# Antibody Fv design against a DUF2624 domain-containing protein

Target sequence: MENVHPMIQQIVNQRINQVTADELYQQAVQFGIPISKDQAARVAGRVHGKNINLFDSAGQKTLRQILVEELGQNMAERLNRRFEELMAKYQ

Starting Fv: VH: QVQLVESGGGVVQPGRSLRLSCAASGFTFSNYNMHWVRQAPGKGLEWVAVMGSDGGNKDYVDSVKGRFTISRDNSKNTLYLQMNRLRAEDTAVYYCARSAGGKSYLLKPIIENNMAVWGQGTTVTVSS VL: DIQMTQSPSSLSASVGDRVTITCRASQGIQINLGWYQQKPGKAPKRLIYAAYKLDSGVPSRFSGSGSGTEFTLTISSVQPEDFVTYYCLQTGSLPLTFGGGTKVEIK

Backbone model:
Amino acid sequence: MENVHPMIQQIVNQRINQVTADELYQQAVQFGIPISKDQAARVAGRVHGKNINLFDSAGQKTLRQILVEELGQNMAERLNRRFEELMAKYQ
Amino acid sequence: QVQLVESGGGVVQPGRSLRLSCAASGFTFSNYNMHWVRQAPGKGLEWVAVMGSDGGNKDYVDSVKGRFTISRDNSKNTLYLQMNRLRAEDTAVYYCARSAGGKSYLLKPIIENNMAVWGQGTTVTVSS
Amino acid sequence: DIQMTQSPSSLSASVGDRVTITCRASQGIQINLGWYQQKPGKAPKRLIYAAYKLDSGVPSRFSGSGSGTEFTLTISSVQPEDFVTYYCLQTGSLPLTFGGGTKVEIK
């Protein structure tokens, strides 16, 4: 994760902090992870505008806590794995 | 194998219409944004239009707005460019191009407008 | 609209030379820039996307750098097949805009 190109980190952080419920739902569909629209709305509401940095330990801890609480351990881990797989292409 | 093949070019008089087609194969067409890019003889590349993967989002270079219409038929894996009121300055080789990957919200600026796969082009000549 | 100023418009080089091509954007585009190669009579081929990412199958002598408004394509040791035309493309906002192109000629 810290090996991801700095400008990719900036783009991803900007995008996640502006995310809407529908956008998050569609991203989960694209990752093949079956979350509900209500779950997507709760996660987006807790993430939007919080300036979470997905590439430092504090932001990763915050996001993990949100995902586990709203989606459960298994879905949170699957989303994180797909995100890491995506980021591995952008070092 | 991923392939794009343009057709429908030809020689037409100014003021006439022409419809270009781009046949796609070897990938899930409905997952990708598609573009038209043109190149006038001896000149550089000019982006012309984009069509979103779902058929909803489209945009054009100013010089063709109101005259050209981009469309797609996902059931036929085909992209189209309807060119009306053609002018001499529309003379070019027209390429269709596919975006780099499927949809991604997080990397949308990197993926959606980055033309990774190109056809070989079809020539449009507008002359009297 | 974002204007792309590509320089030089042409250059001459010998095989083995280091070649540098520059694009400048009229507004910040982060790393939303691609580099394309075009041989005479052929469709463009993408070399680099995201300013720095080398496309698969592209030789490692090609590299890209820059962010914001200034971007560079470098060929570390130009080969006979590299004496063709190169374009940058900004992909940060519509309408997409190409640079004017750089023709690399054999000296």

The site on this DUF2624 domain-containing protein was mostly helical. Heavy-chain CDR-H3 lay against target R15, I16, E23, Q27 and the stretch from F83 to Y90, while the light chain met target H5 to Q14, K89 and Y90. Numbering is sequential along each chain. All structures and effects reported here were computed, and none was measured.

## Trial 1: heavy-chain L106P and K108L, light-chain I31L

Heavy-chain L106 packed against target I16 and F83, with a backbone hydrogen bond to Q27, and heavy-chain K108 grazed target R15. Light-chain I31 rested on target M7, I8 and I11.

Predicted affinity was far lower than for the starting design, the current lead. No reliable complex emerged. Proline lacks a backbone NH and restricts loop shape, making L106P a plausible culprit.

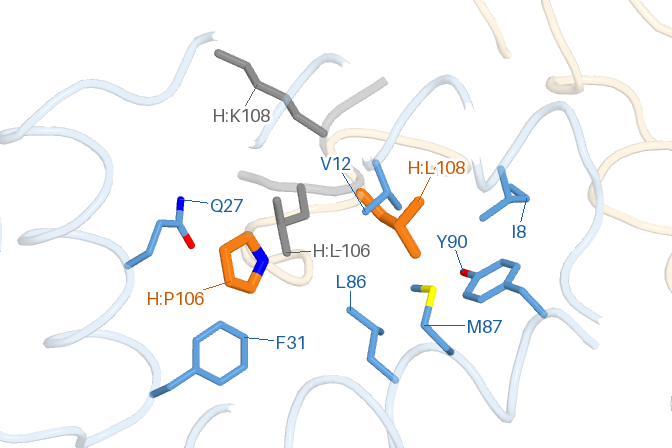
Heavy-chain L106P and K108L near target V12, Q27 and L86, with old side chains gray, new ones orange and target residues blue. Throughout, dashed lines are the polar contacts of just the one model drawn; the text counts only contacts that most of the models share.

## Trial 2: heavy-chain L106Y, light-chain Y52Q

Heavy-chain L106 sat on hydrophobic target I16 and F83. Light-chain Y52 packed against target H5 and hydrogen-bonded to the Y90 backbone.

The pair was expected to reduce affinity sharply, and the binding mode became uncertain. Tyrosine may fit poorly in the leucine's space, while glutamine gives up an aromatic packing surface.

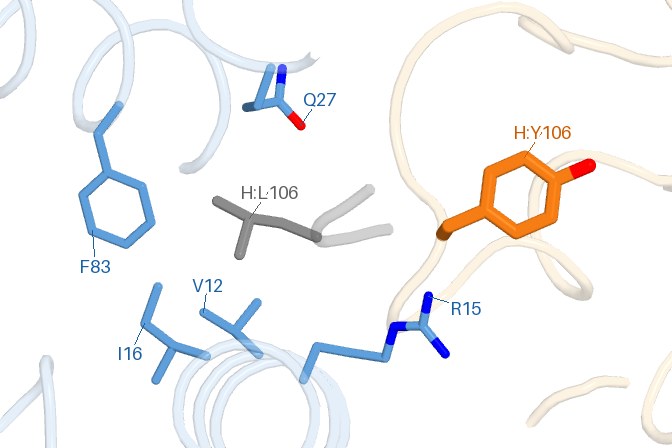
Heavy-chain L106Y overlaid on the earlier pose, with target I16, Q27 and F83.

## Trial 3: heavy-chain Y105W and P109L, light-chain Q30E

Heavy-chain Y105 lay across target R15, V19, E23 and Q27, hydrogen-bonding to all but V19. Heavy-chain P109 packed on target R15. Light-chain Q30 touched target M7 and hydrogen-bonded to Q14.

These mutations were predicted to diminish binding greatly. Heavy-chain W105 kept the packing and reached target I16 but lost the hydrogen bonds, and heavy-chain L109 made no lasting contact. Light-chain E30 touched target I11 instead. The extra ring surface apparently could not repay those losses.

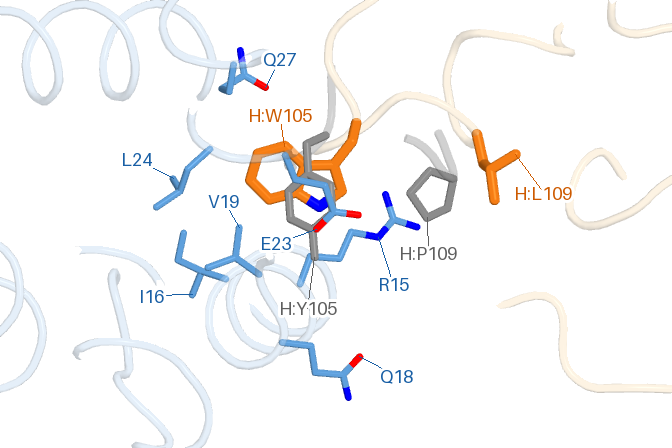
Heavy-chain Y105W and P109L with target R15, V19, E23 and Q27.

## Trial 4: heavy-chain S104D, light-chain Y52K and K53R

Heavy-chain S104 hydrogen-bonded to target Q27. Light-chain Y52 and K53 bonded to the backbones of target Y90 and K89, respectively.

Predicted affinity fell steeply, and the Fv could not be placed with confidence. Losing the tyrosine ring and adding positive charge near target K89 may both have contributed.

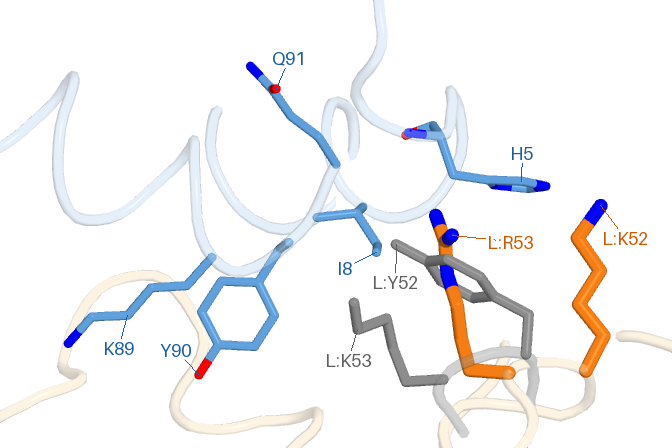
Light-chain Y52K and K53R with target H5, K89 and Y90.

## Trial 5: heavy-chain S104R and L107Y

Heavy-chain S104 bonded to target Q27, and heavy-chain L107 nestled against target L86, M87 and Y90.

This combination was expected to hurt badly. It gave no trustworthy pose, perhaps because both larger side chains crowded the interface.

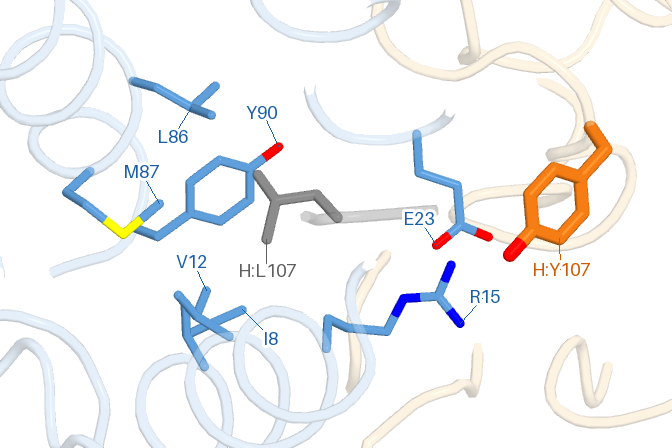
Heavy-chain L107Y superimposed on the earlier pose, with target L86, M87 and Y90.

## Trial 6: heavy-chain L107R, light-chain Q30M and I31F

Heavy-chain L107 covered target L86, M87 and Y90. Light-chain Q30 bonded to target Q14, and light-chain I31 packed on target M7, I8 and I11.

Predicted affinity was much lower, with no dependable structure. Arginine would bring charge into a hydrophobic patch, methionine cannot replace an amide's hydrogen bonding, and phenylalanine may be too bulky.

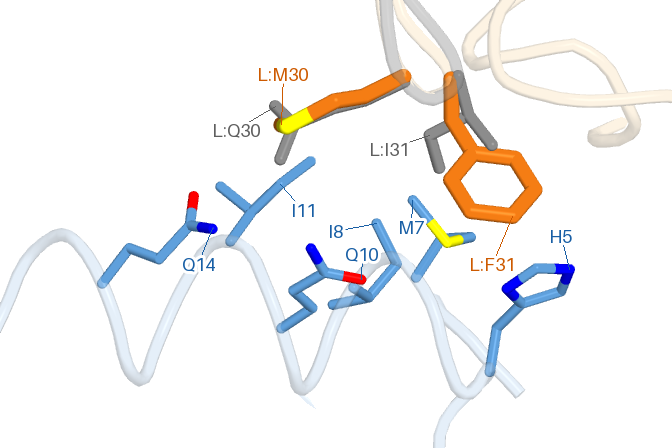
Light-chain Q30M and I31F placed on the earlier pose, with target M7, I11 and Q14.

## Trial 7: heavy-chain Y105D, light-chain Y49V

Heavy-chain Y105 spanned target R15, V19, E23 and Q27, whereas light-chain framework residue Y49 only brushed target Y90.

The mutations were expected to reduce affinity greatly. The pose shifted, leaving heavy-chain D105 skimming target Q27 and Q30 and light-chain V49 out of steady contact. Heavy-chain L107 traded target M87 and Y90 for V12 and F83. Aspartate probably lacked the surface to anchor the loop and may have been repelled by target E23.

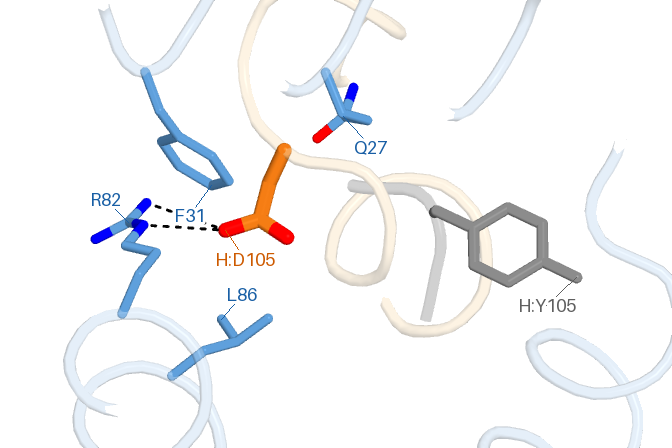
Heavy-chain Y105D near target Q27, F31 and L86, with the old binder laid onto the new pose.

## Trial 8: heavy-chain S99A, Y105F and I111F

Heavy-chain S99 and I111 had no steady target contacts. Heavy-chain Y105 combined ring packing with hydrogen bonds, including one to target E23.

The set was predicted to boost binding and became the current lead. Heavy-chain F105 lost the bond to target E23 but kept backbone bonds to R15 and Q27 and packing on V19, E23 and Q27. Heavy-chain F111 and I110 now met target Y90, while heavy-chain A99 stayed out of contact. The hydroxyl seemed dispensable and the added packing may have helped, though no mutation was isolated.

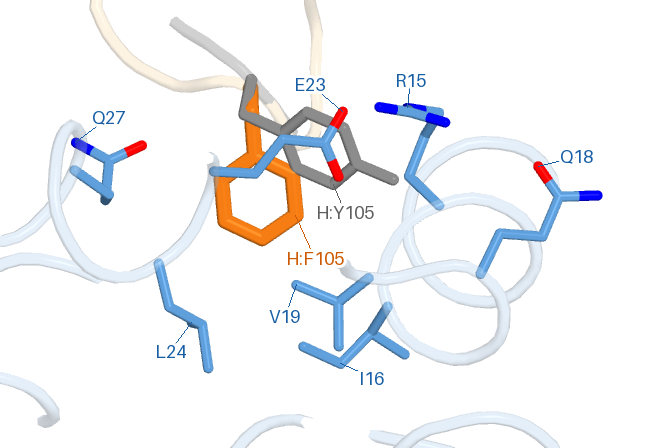
Heavy-chain Y105F with target R15, V19, E23 and Q27.

## Trial 9: heavy-chain G55E, G102D and K103D

Heavy-chain G55 made no steady contact, and the heavy-chain G102 backbone bonded to target Q30. Heavy-chain K103 packed on target L86, its backbone bonding to Q27.

Predicted affinity was essentially unchanged, so the current lead stayed. Heavy-chain D103 formed a salt bridge with target K89 and hydrogen bonds to Q30 and Y90. Heavy-chain D102 kept its backbone bond, and heavy-chain E55 found no partner. Losses elsewhere, including heavy-chain I110 packing on target Y90, may have offset the gains.

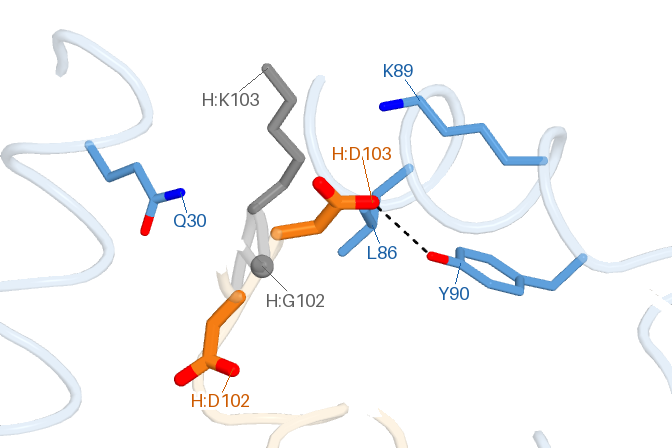
Heavy-chain G102D and K103D with target Q30, L86, K89 and Y90.

## Trial 10: heavy-chain K103D, light-chain D55A

Heavy-chain K103 rested on target L86, near the positively charged target K89. Light-chain D55 had no steady contact.

This pair was expected to enhance affinity and was carried into the current lead. Heavy-chain D103 kept the packing, bridged to target K89 and switched its backbone bond from Q27 to Q30. Light-chain A55 remained out of contact, and a few contacts loosened, including heavy-chain F111 on target Y90. Charge pairing is an attractive explanation, but the same bridge brought no net gain in trial 9, so the accompanying mutations probably mattered too.

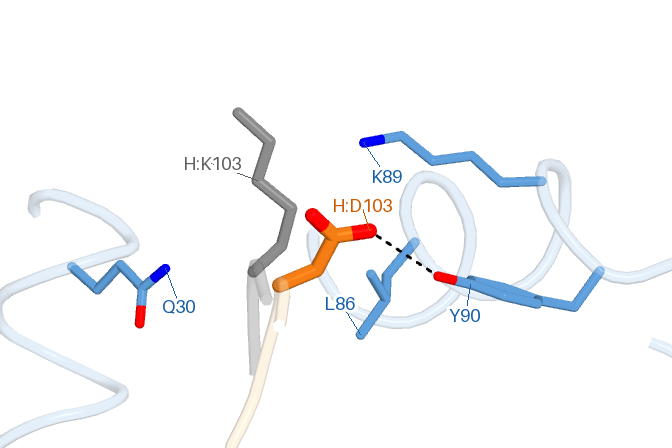
Heavy-chain K103D with target Q30, L86, K89 and Y90.

## Trial 11: heavy-chain S104G and F111R

Heavy-chain S104 hydrogen-bonded to target Q27, and heavy-chain F111 lightly touched target Y90.

Predicted affinity was far below that of the current lead. Heavy-chain G104 only grazed target Q27, heavy-chain R111 made no stable contact, and heavy-chain L106 left target R15. Glycine removed the hydrogen bond and may have loosened the loop.

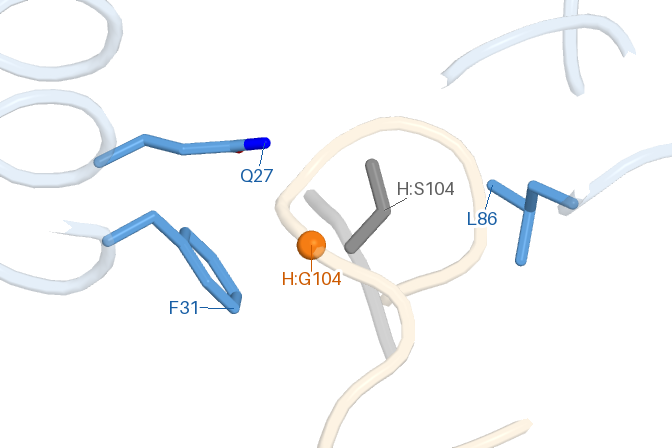
Heavy-chain S104G with target Q27, F31 and L86.

## Trial 12: heavy-chain F105W and F111L, light-chain I31Q

Heavy-chain F105 packed on target V19, E23 and Q27, and heavy-chain F111 skimmed target Y90. Light-chain I31 covered target M7, I8 and I11.

The trio was predicted to diminish binding severely and yielded no credible complex. Glutamine is polar for that hydrophobic patch, and tryptophan may be oversized here, as trial 3 also hinted.

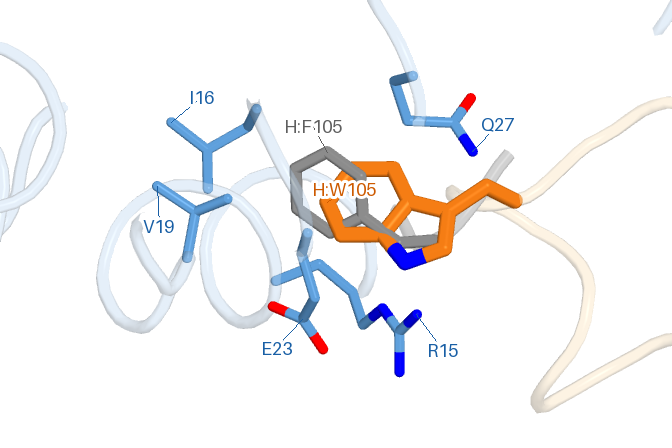
Heavy-chain F105W with target R15, V19, E23 and Q27.

## Trial 13: heavy-chain S104H, L107F and I110E

Heavy-chain S104 bonded to target Q27, heavy-chain L107 packed on target I8, L86 and Y90, and heavy-chain I110 leaned on target Y90.

These changes were expected to hurt considerably. With the pose unresolved, crowding by the rings and charge at a hydrophobic contact are only possible causes.

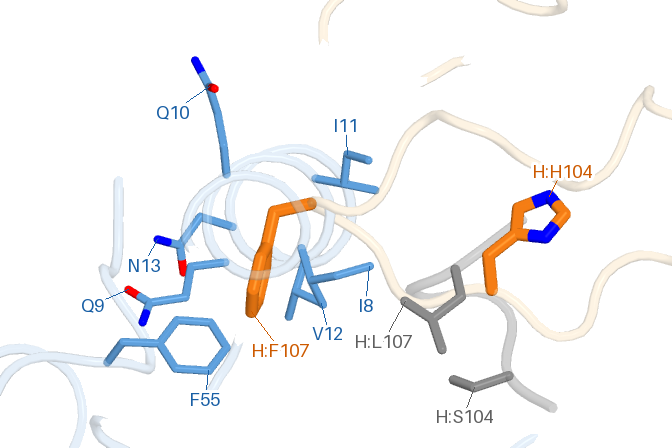
Heavy-chain S104H and L107F overlaid on the earlier pose, with target I8, I11 and V12.

## Trial 14: heavy-chain D103F and I110L

Heavy-chain D103 contacted target Q30 and L86 and paired with K89. Heavy-chain I110 packed on target Y90.

Predicted affinity was lower. Heavy-chain F103 made only a backbone bond to target Q27, heavy-chain L110 moved to target I11, and light-chain Y52 lost its bond to target Y90. Losing the salt bridge and loosening the hold on target Y90 could each explain the decline.

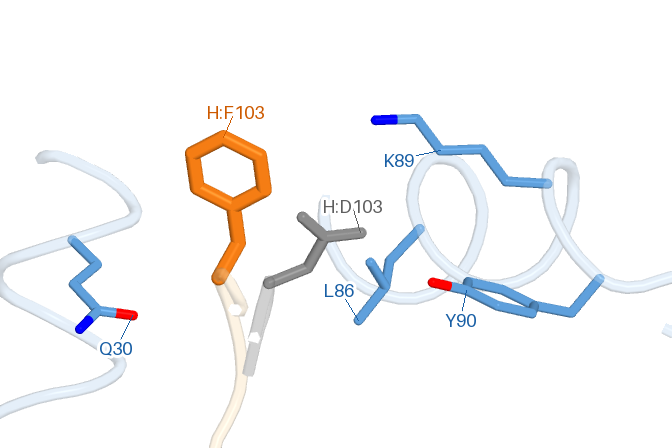
Heavy-chain D103F with target Q30, L86, K89 and Y90.

## Trial 15: heavy-chain F105Y and L106Q, light-chain Y52S

Heavy-chain F105 lay on target V19, E23 and Q27, and heavy-chain L106 on target V12, R15, I16 and F83. Light-chain Y52 packed on target H5 and I8 and bonded to Y90.

The variant was expected to reduce affinity drastically, and no convincing pose was found. The starting design accommodated heavy-chain Y105, so the packing surface lost through the other mutations was the likelier cause.

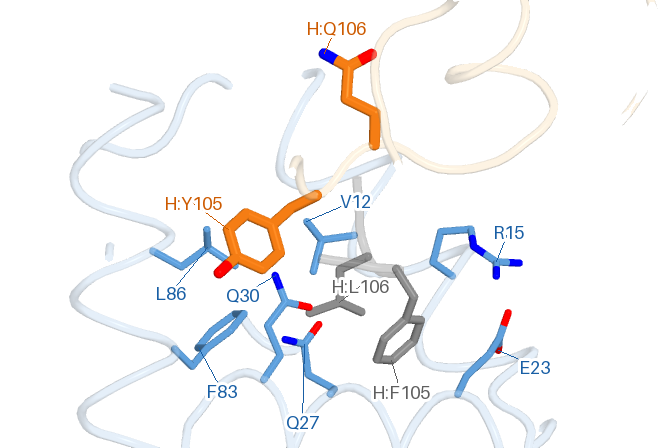
Heavy-chain F105Y and L106Q superimposed on the earlier pose, with target V12, R15, Q27 and F83.

## Trial 16: heavy-chain G102S, L106M and L107F

Heavy-chain G102 brushed target Q30. Heavy-chain L106 packed on target V12, R15, I16 and F83, and heavy-chain L107 on target I8, L86 and Y90.

Predicted affinity dropped a long way. Heavy-chain S102 still brushed target Q30, heavy-chain M106 lost target I16, and heavy-chain F107 exchanged target I8 for V12 and M87. Heavy-chain F105 lost its backbone bond to target R15. These modest changes do not fully explain the drop, but suggest that shape matters alongside hydrophobicity.

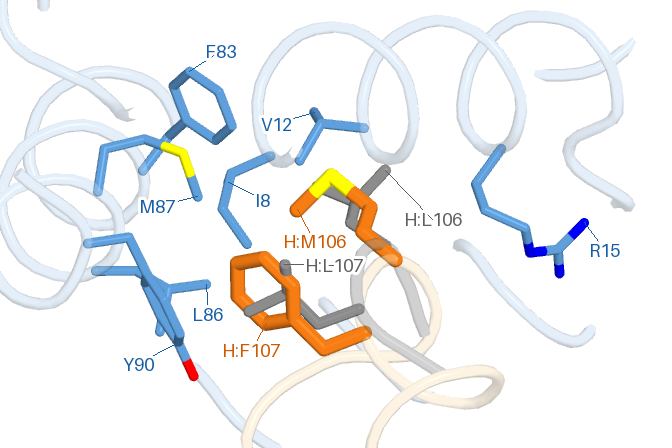
Heavy-chain L106M and L107F with target V12, F83, L86 and Y90.

## What the target wants

The best design came from trial 10 and carried heavy-chain S99A, K103D, Y105F and I111F with light-chain D55A. Its interface was modelled confidently, and its predicted affinity was far higher than at the start.

Final Fv: VH: QVQLVESGGGVVQPGRSLRLSCAASGFTFSNYNMHWVRQAPGKGLEWVAVMGSDGGNKDYVDSVKGRFTISRDNSKNTLYLQMNRLRAEDTAVYYCARAAGGDSFLLKPIFENNMAVWGQGTTVTVSS VL: DIQMTQSPSSLSASVGDRVTITCRASQGIQINLGWYQQKPGKAPKRLIYAAYKLASGVPSRFSGSGSGTEFTLTISSVQPEDFVTYYCLQTGSLPLTFGGGTKVEIK

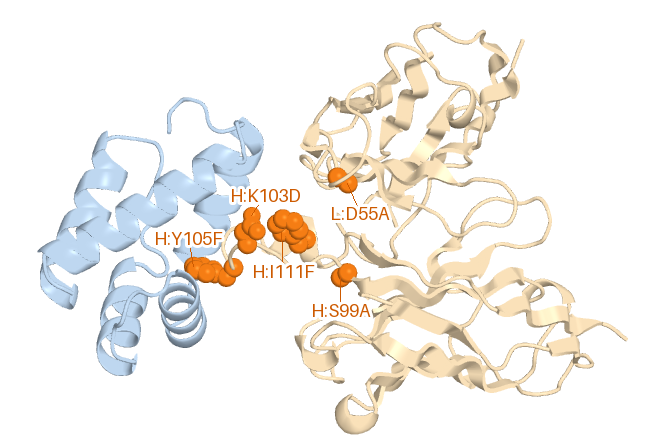
The final complex, with the target pale blue, the binder pale orange and side chains differing from the start as orange spheres.

Because mutations came in groups, individual preferences remain inferences. The predictions favored a closely fitted CDR-H3. On the heavy chain, that meant aspartate at 103 facing target K89, serine at 104 bonding to target Q27, and phenylalanine or tyrosine at 105 across target V19, E23 and Q27. Leucines at 106 and 107 suited the hydrophobic surface around target V12, I16, F83 and L86, supported by heavy-chain P109 and I110.

On the light chain, the predictions favored keeping I31 against target M7, I8 and I11, and Y52 and K53 beside target K89 and Y90. They argued against polar or charged residues at the hydrophobic contacts, tryptophan or aspartate at heavy-chain 105, and replacing heavy-chain S104, L106 or L107, even with similar chemistry.